Substitutions in a minibinder against the protease Prp

The target is the ribosomal processing cysteine protease Prp from Clostridia.

Target sequence: MITVNIVRDKSGFIWQYIVDGHAGYDEAGKDIICAAVTAVAYTGINALMELAGIKSYGLENGYMICSVPTDISPELKEKVSIILETVAVGFKQLELSYGDYVTVLDEEV

Starting binder sequence: SEFEKLSKLLMKFIKRTFEMLEDHLKADLKAAVEKGVEEGEDEDEAEAKAEKKIAAFEKFAQAFMKAARRLLNRVLKEAANQ

This is the structural model for those sequences.
Amino acid sequence: MITVNIVRDKSGFIWQYIVDGHAGYDEAGKDIICAAVTAVAYTGINALMELAGIKSYGLENGYMICSVPTDISPELKEKVSIILETVAVGFKQLELSYGDYVTVLDEEV
Amino acid sequence: SEFEKLSKLLMKFIKRTFEMLEDHLKADLKAAVEKGVEEGEDEDEAEAKAEKKIAAFEKFAQAFMKAARRLLNRVLKEAANQ
């Protein structure tokens, strides 16, 4: 089971997403669900760096976290929101396609 | 428009990211096929399974890019309509 947590502040701004676990669909290295989740997660990380100038991620065993500072300008927040809402769409599409293996939690904290 | 430029660059990044991960998946599946055949698996069957997995990954990539494009088009339309 892969769990994706999308974290929003009170205004609805996404400032973090966390990818945790393993799909258990197939062995490591052959798991298309893990590959697809990784592709969506890297889309956000790479886009934040190259398009918004934000270096944003940490990686641990089976655990990926992407975080952005919340004290950024409204103009930069708008760019970040476009990027991270697109990433959220990707994770939700994975849940629709592979709901037995991927769960998306979209939470305000 | 700035949003139009951002949308085009983001779609380009999505495409490049999925192409890179697809290349890694193909390499991993090739190694898995070779290992399985060494352990007695039928080669044609192992290759067919790997090809099916790659096709499923590509199908998801297309679905995601389509959904992302729909979102970005809505944002552009909202900005134009003010």

All structures and binding effects described here are computational predictions, and none comes from an experimental measurement.

Round 1 introduces L6R+L29A into the starting binder, our first baseline, and the predicted verdict is impaired binding. In the baseline, binder L6 rests against target L51, K79 and I82, and binder L29 against target K30. The variant has no reliable modelled pose. A charge among the nonpolar neighbours of position 6 is a plausible cause, though shortening L29 may also matter.

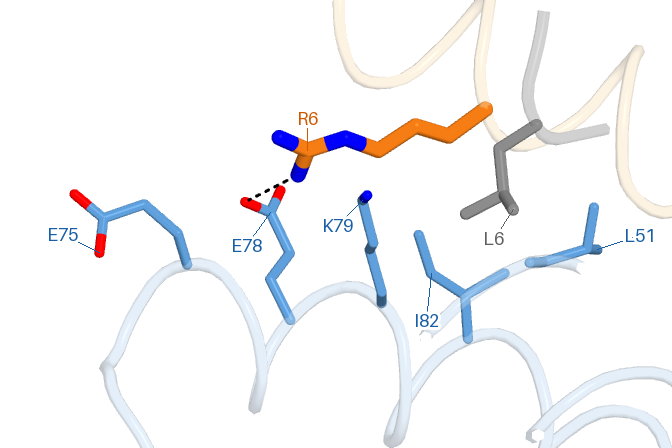
L6R near target L51, K79 and I82, with the old side chain gray, the new one orange and target residues blue. Dashes in these pictures mark polar contacts in a single prediction; the text goes by what most predictions agree on, which may be fewer bonds.

In round 2 the binder carries M20I+K53M and is predicted to roughly match the baseline, which is kept. Position 20 makes no lasting target contact either way. Binder K53 forms a salt bridge with target D26 but lies near the like-charged target K30, whereas methionine lies against target A28 and I32. Losing an attraction may be offset by less repulsion and new packing.

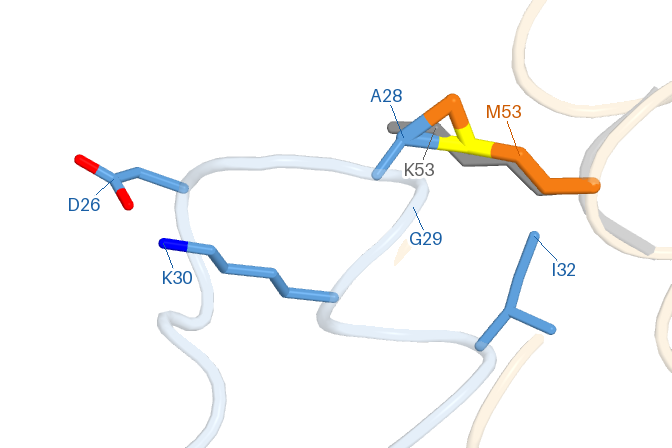
K53M beside target D26, A28, K30 and I32.

In round 3, the complex with the F3H+A67I variant is predicted to be less tight than the baseline's. Binder F3 originally meets target E78 and I82, and binder A67 meets target Q93. The variant cannot be placed with confidence. Histidine may offer too little nonpolar surface, or isoleucine may crowd a spot suited to alanine.

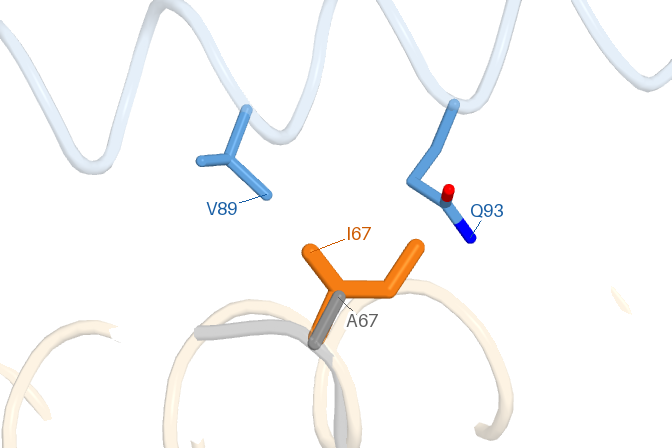
A67I laid onto the earlier pose, near target V89 and Q93.

The binder bearing F64I+L72A in round 4 is expected to underperform the baseline. Binder F64 fits against target V40, T86 and G90, while binder L72 only grazes target I82 and T86. No dependable pose emerges. Glycine leaves room on a helix surface that a ring may fill better than isoleucine, although this pair does not separate the two effects.

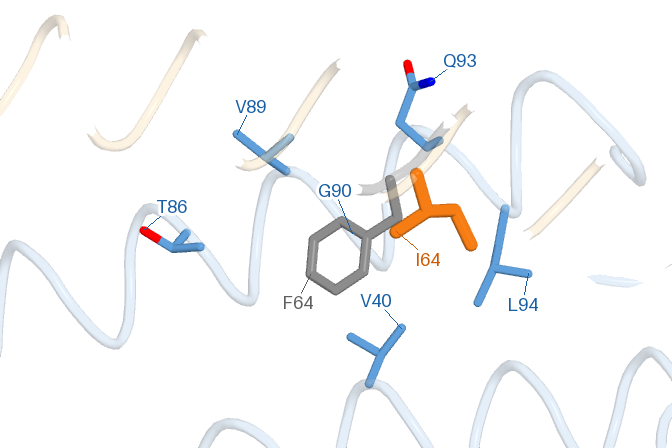
F64I laid onto the earlier pose, near target V40, T86 and G90.

If F18D is introduced, as in round 5, the prediction is weaker binding. Binder F18 covers target A39 and V40, and with aspartate the binding arrangement becomes uncertain. These nonpolar residues offer a carboxylate no partner, so the substitution probably both removes packing and makes the position costly to bury.

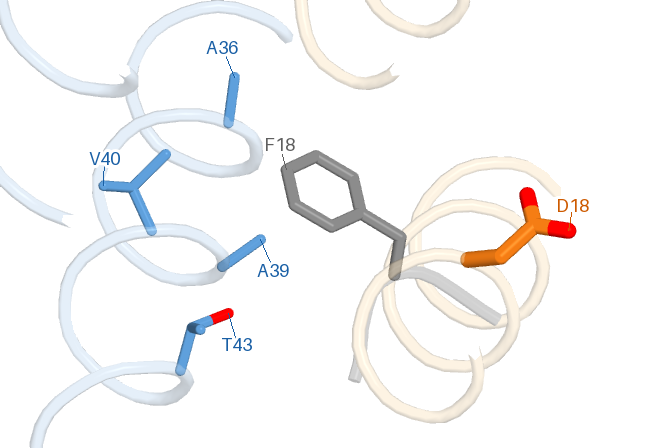
F18D laid onto the earlier pose, near target A39 and V40.

Round 6 presents F3L+F64Y, which is predicted to outperform the baseline by a wide margin. Binder L3 only brushes target E78 and I82. Binder Y64 keeps the ring's contacts with target V40, T86 and G90, adds V89, and hydrogen bonds to the backbone of T86. Binder L10 also gains target I83. Anchoring by the hydroxyl is an attractive explanation, but F3L may contribute. Both substitutions enter the baseline.

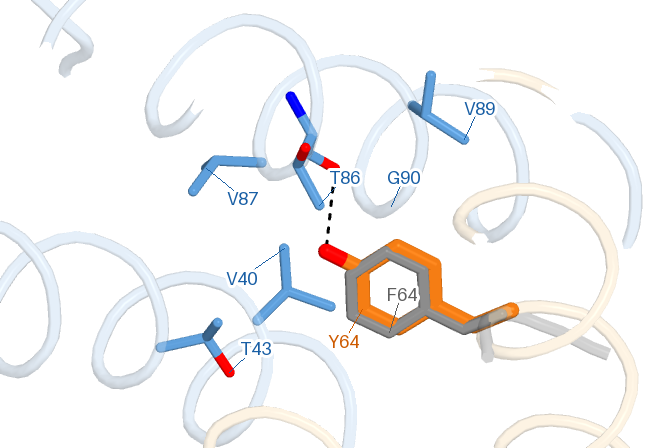
F64Y among target V40, T86, V89 and G90.

The L21R variant of round 7 is computed to bind far less tightly than this baseline. Binder L21 sits against target T38 and A39, and arginine leaves no trustworthy pose. A long, charged side chain probably finds neither room nor a counter-charge so close to the target helix.

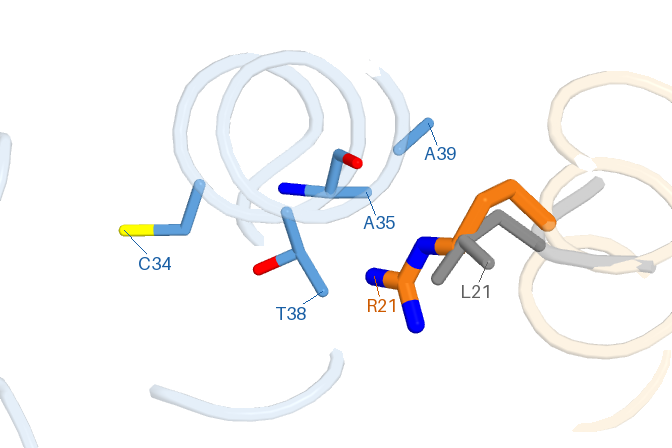
L21R laid onto the earlier pose, near target T38 and A39.

In round 8, the binder bearing L29W+A32E falls far below the baseline in predicted binding. Neither position has a steady target contact in this baseline. Binder W29 now reaches target I32, and binder E32 skims target K30. Elsewhere, binder L25 gains target A35 while binder F18 loses target V40. Contacts added at the edge may come at the expense of the centre.

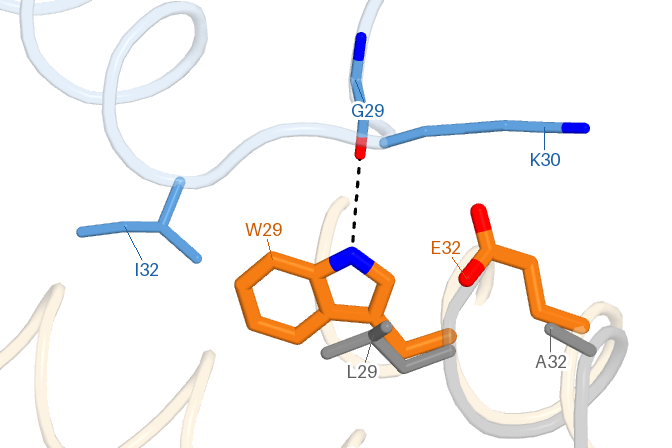
L29W+A32E beside target G29, K30 and I32.

Round 9 introduces T17A+Y64F, and the computed verdict is impairment. Binder position 17 still touches target A39. Binder F64 retains the packing of tyrosine but cannot hydrogen bond to the backbone of target T86. This supports a role for the hydroxyl, though T17A prevents a clean attribution.

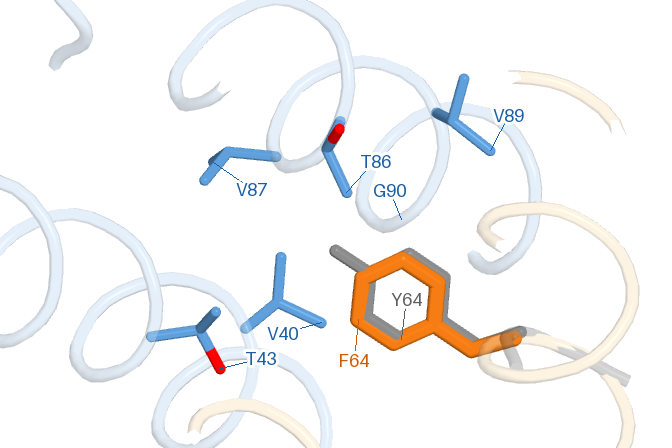
Y64F among target V40, T86, V89 and G90.

In round 10 the binder carries D28E+Y64T and is predicted to underperform the baseline greatly. Binder D28 has no persistent contact to lose, whereas Y64 both packs and hydrogen bonds. The variant's placement is uncertain. Threonine has a hydroxyl too, but is probably too short to do either job.

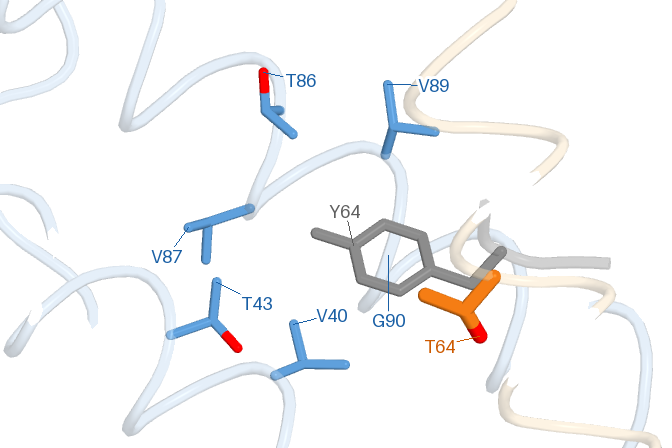
Y64T near target V40, T86 and G90.

The complex with D28Y+F60V in round 11 is modelled as less tight than the baseline's. Binder Y28 gains target G29 and K30, and binder L6 gains target I83. At binder position 60, however, valine gives up target A36, V40 and Q93, keeping L94 and adding Y98. The ring spans two target helices, and the gains apparently do not repay losing that bridge.

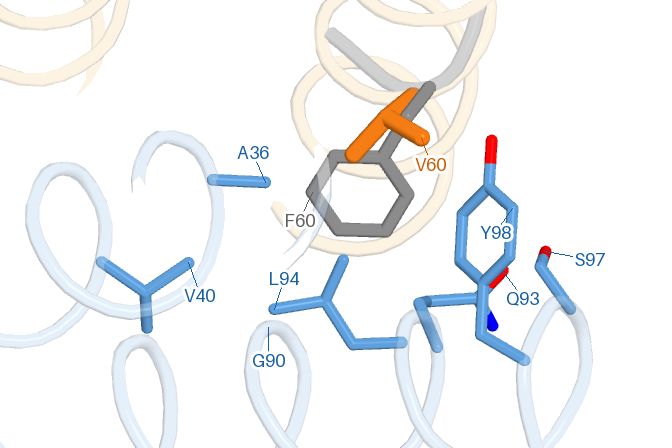
F60V among target A36, V40, Q93, L94 and Y98.

The binder bearing A67W in round 12 is expected to fare far worse than the baseline. Binder A67 lies against target Q93, and with tryptophan no convincing pose is found. Together with round 3, this suggests that the helices approach too closely here for a bulky side chain.

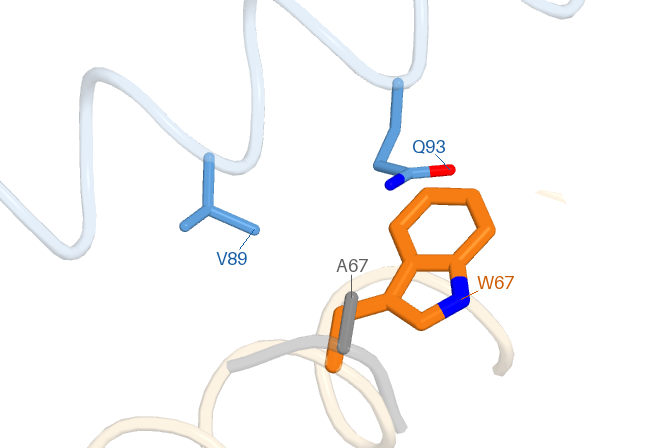
A67W beside target V89 and Q93.

If Y64I is introduced alone, in round 13, predicted binding is impaired. Binder I64 contacts target G90, Q93 and L94, losing V40, T86, V89 and the hydrogen bond. Binder F60 trades target V40 and Q93 for Y98, while binder I14 and F18 gain target T43 and A36, respectively. This isolates the value of tyrosine over isoleucine, and suggests that it also helps position its neighbours.

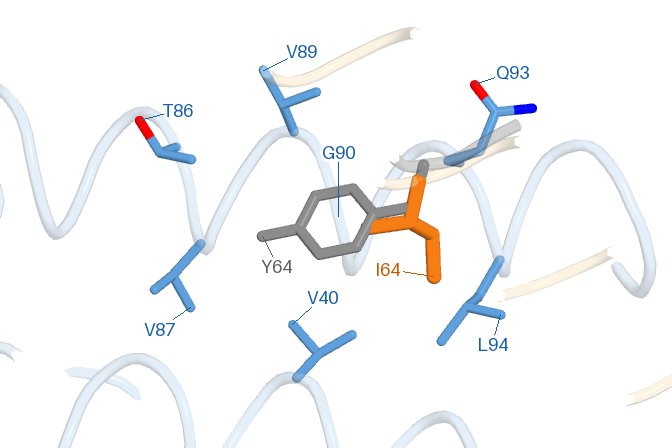
Y64I among target T86, G90, Q93 and L94.

Round 14 presents K53I, which is predicted to underperform the baseline. Here binder K53 lies along target I32. Isoleucine hardly reaches that residue, and binder L25 loses it too. Since methionine is tolerated in round 2, a long, unbranched chain may matter more than charge.

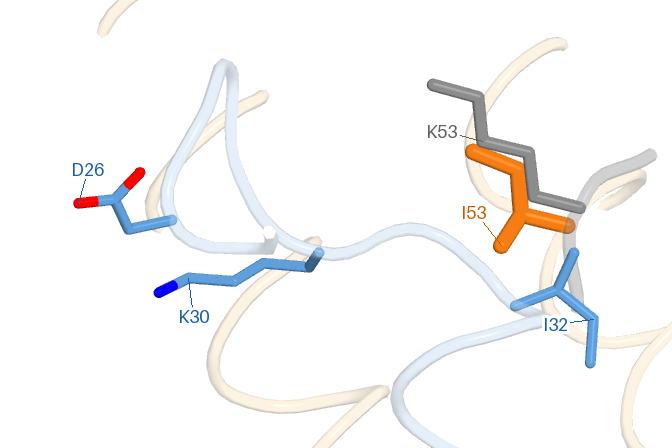
K53I near target D26, K30 and I32.

The L25S variant of round 15 is computed to bind much less tightly than the baseline. Binder L25 makes a hydrophobic contact with target I32, and the serine variant cannot be positioned reliably. A small polar side chain probably leaves that patch uncovered.

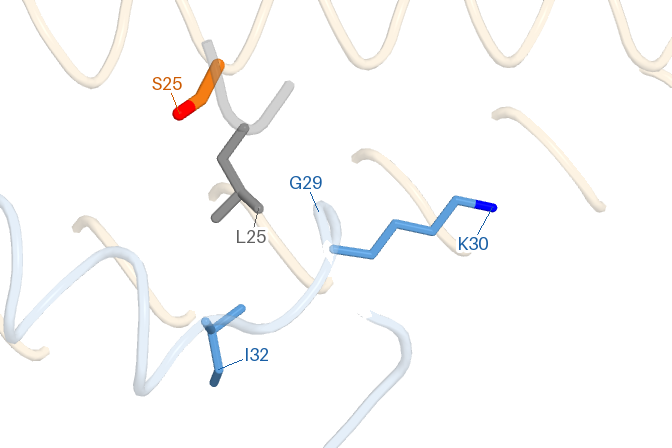
L25S near target G29, K30 and I32.

In round 16, the binder bearing D28H+L72E is predicted to trail the baseline by far. Binder H28 just reaches target D31, and binder E72 replaces leucine's glancing contacts with a hydrogen bond to target T86. Binder L3 settles onto target E78, binder I14 and T17 gain target T43, and binder L21 loses target T38. These contacts do not explain so large a drop, though partly burying glutamate could be costly.

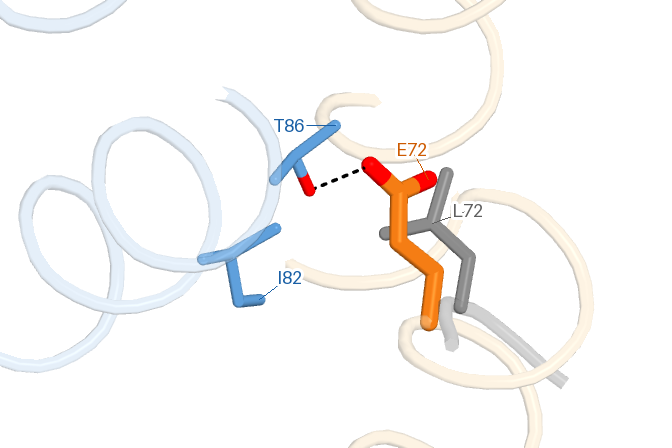
L72E beside target I82 and T86.

Round 17 introduces L6F+L21A, and the predicted verdict is a large improvement. Binder F6 keeps target L51, K79 and I82 and adds I83. Binder A21 loses target T38 and only grazes A39, while binder L72 closes onto target T86. The ring may fill its hydrophobic site better, and alanine may permit a closer approach. Neither is tested alone, and both join the baseline.

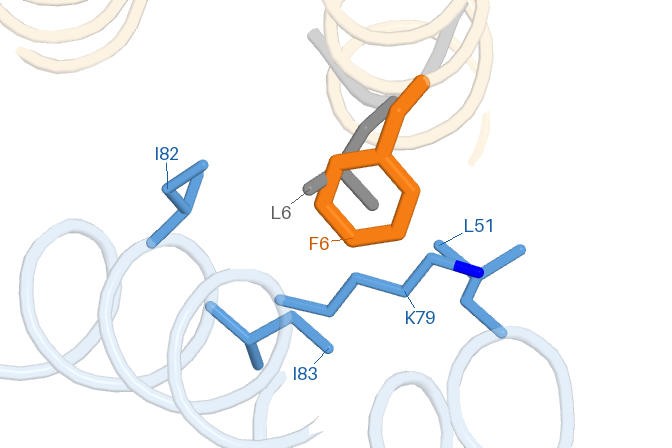
L6F among target L51, K79, I82 and I83.

In round 18 the binder carries F13V and is predicted to outperform the baseline. Valine keeps target N46 and A47 and exchanges E50 for L51. Binder R16 now forms a salt bridge with target E50, and binder I14 and T17 gain target T43, although binder L10 loses target I82 and binder L72 loses target T86. The smaller residue seems to let its neighbours engage, and F13V is carried forward.

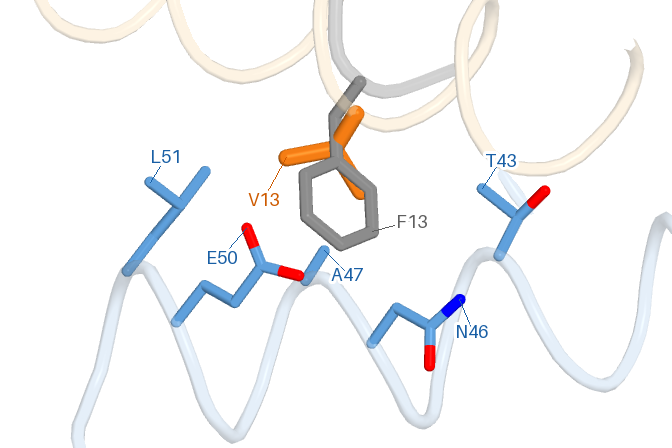
F13V among target N46, A47, E50 and L51.

The complex with I14Y+F57Y in round 19 is predicted to be far less tight than the baseline's. Binder Y14 keeps target T43, adds T86, and hydrogen bonds to both T86 and the backbone of I83. Binder Y57 adds target I32 to A35 and A36. Binder F18 and Y64 gain target T43, the latter by a hydrogen bond, and binder A21 settles onto target A39. Yet binder F18, L25 and D28 lose target V40, I32 and G29, respectively. The extra bulk may displace packing that the new hydrogen bonds cannot replace.

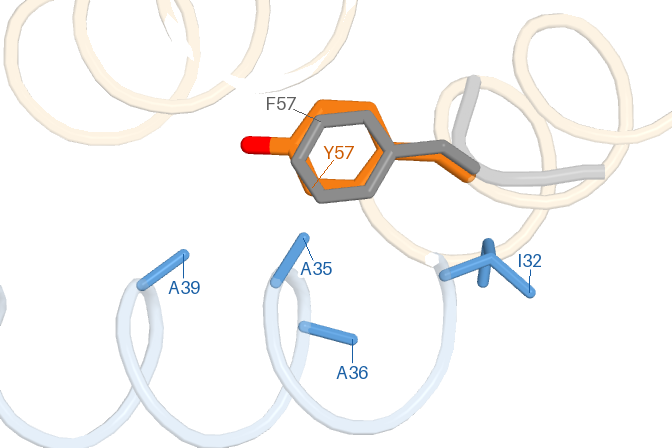
F57Y near target I32, A35 and A36.

The best design overall comes from round 18. It carries F3L+L6F+F13V+L21A+F64Y, has a confidently modelled interface, and is predicted to bind far better than the start.

Final binder sequence: SELEKFSKLLMKVIKRTFEMAEDHLKADLKAAVEKGVEEGEDEDEAEAKAEKKIAAFEKFAQAYMKAARRLLNRVLKEAANQ

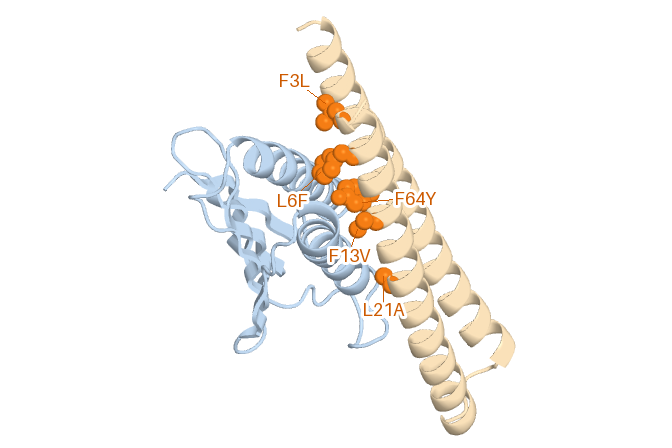
The final complex, with the target pale blue, the binder pale orange and side chains that differ from the start as orange spheres.

Against this target, the predictions favor a mostly hydrophobic face built from two binder helices. On the first, they favor an aromatic F6 against target L51, I82 and I83, F18 over target A39 and V40, and a nonpolar L25 on target I32. A compact V13 is preferred, apparently letting binder R16 pair with target E50, and alanine suits position 21, at least alongside F6.

On the second helix, they favor Y64, with its ring against target G90 and its hydroxyl on the backbone of target T86. They also appear to favor a bridging ring at binder position 60, a small residue at 67 and a long, flexible one at 53.

The predictions argue against charge at binder positions 18 and 21, and less certainly at 6 and 72, as well as a small polar residue at 25 and bulk at 67. Extra contacts and hydrogen bonds tend not to improve predicted binding when the packing around target V40 is lost in exchange.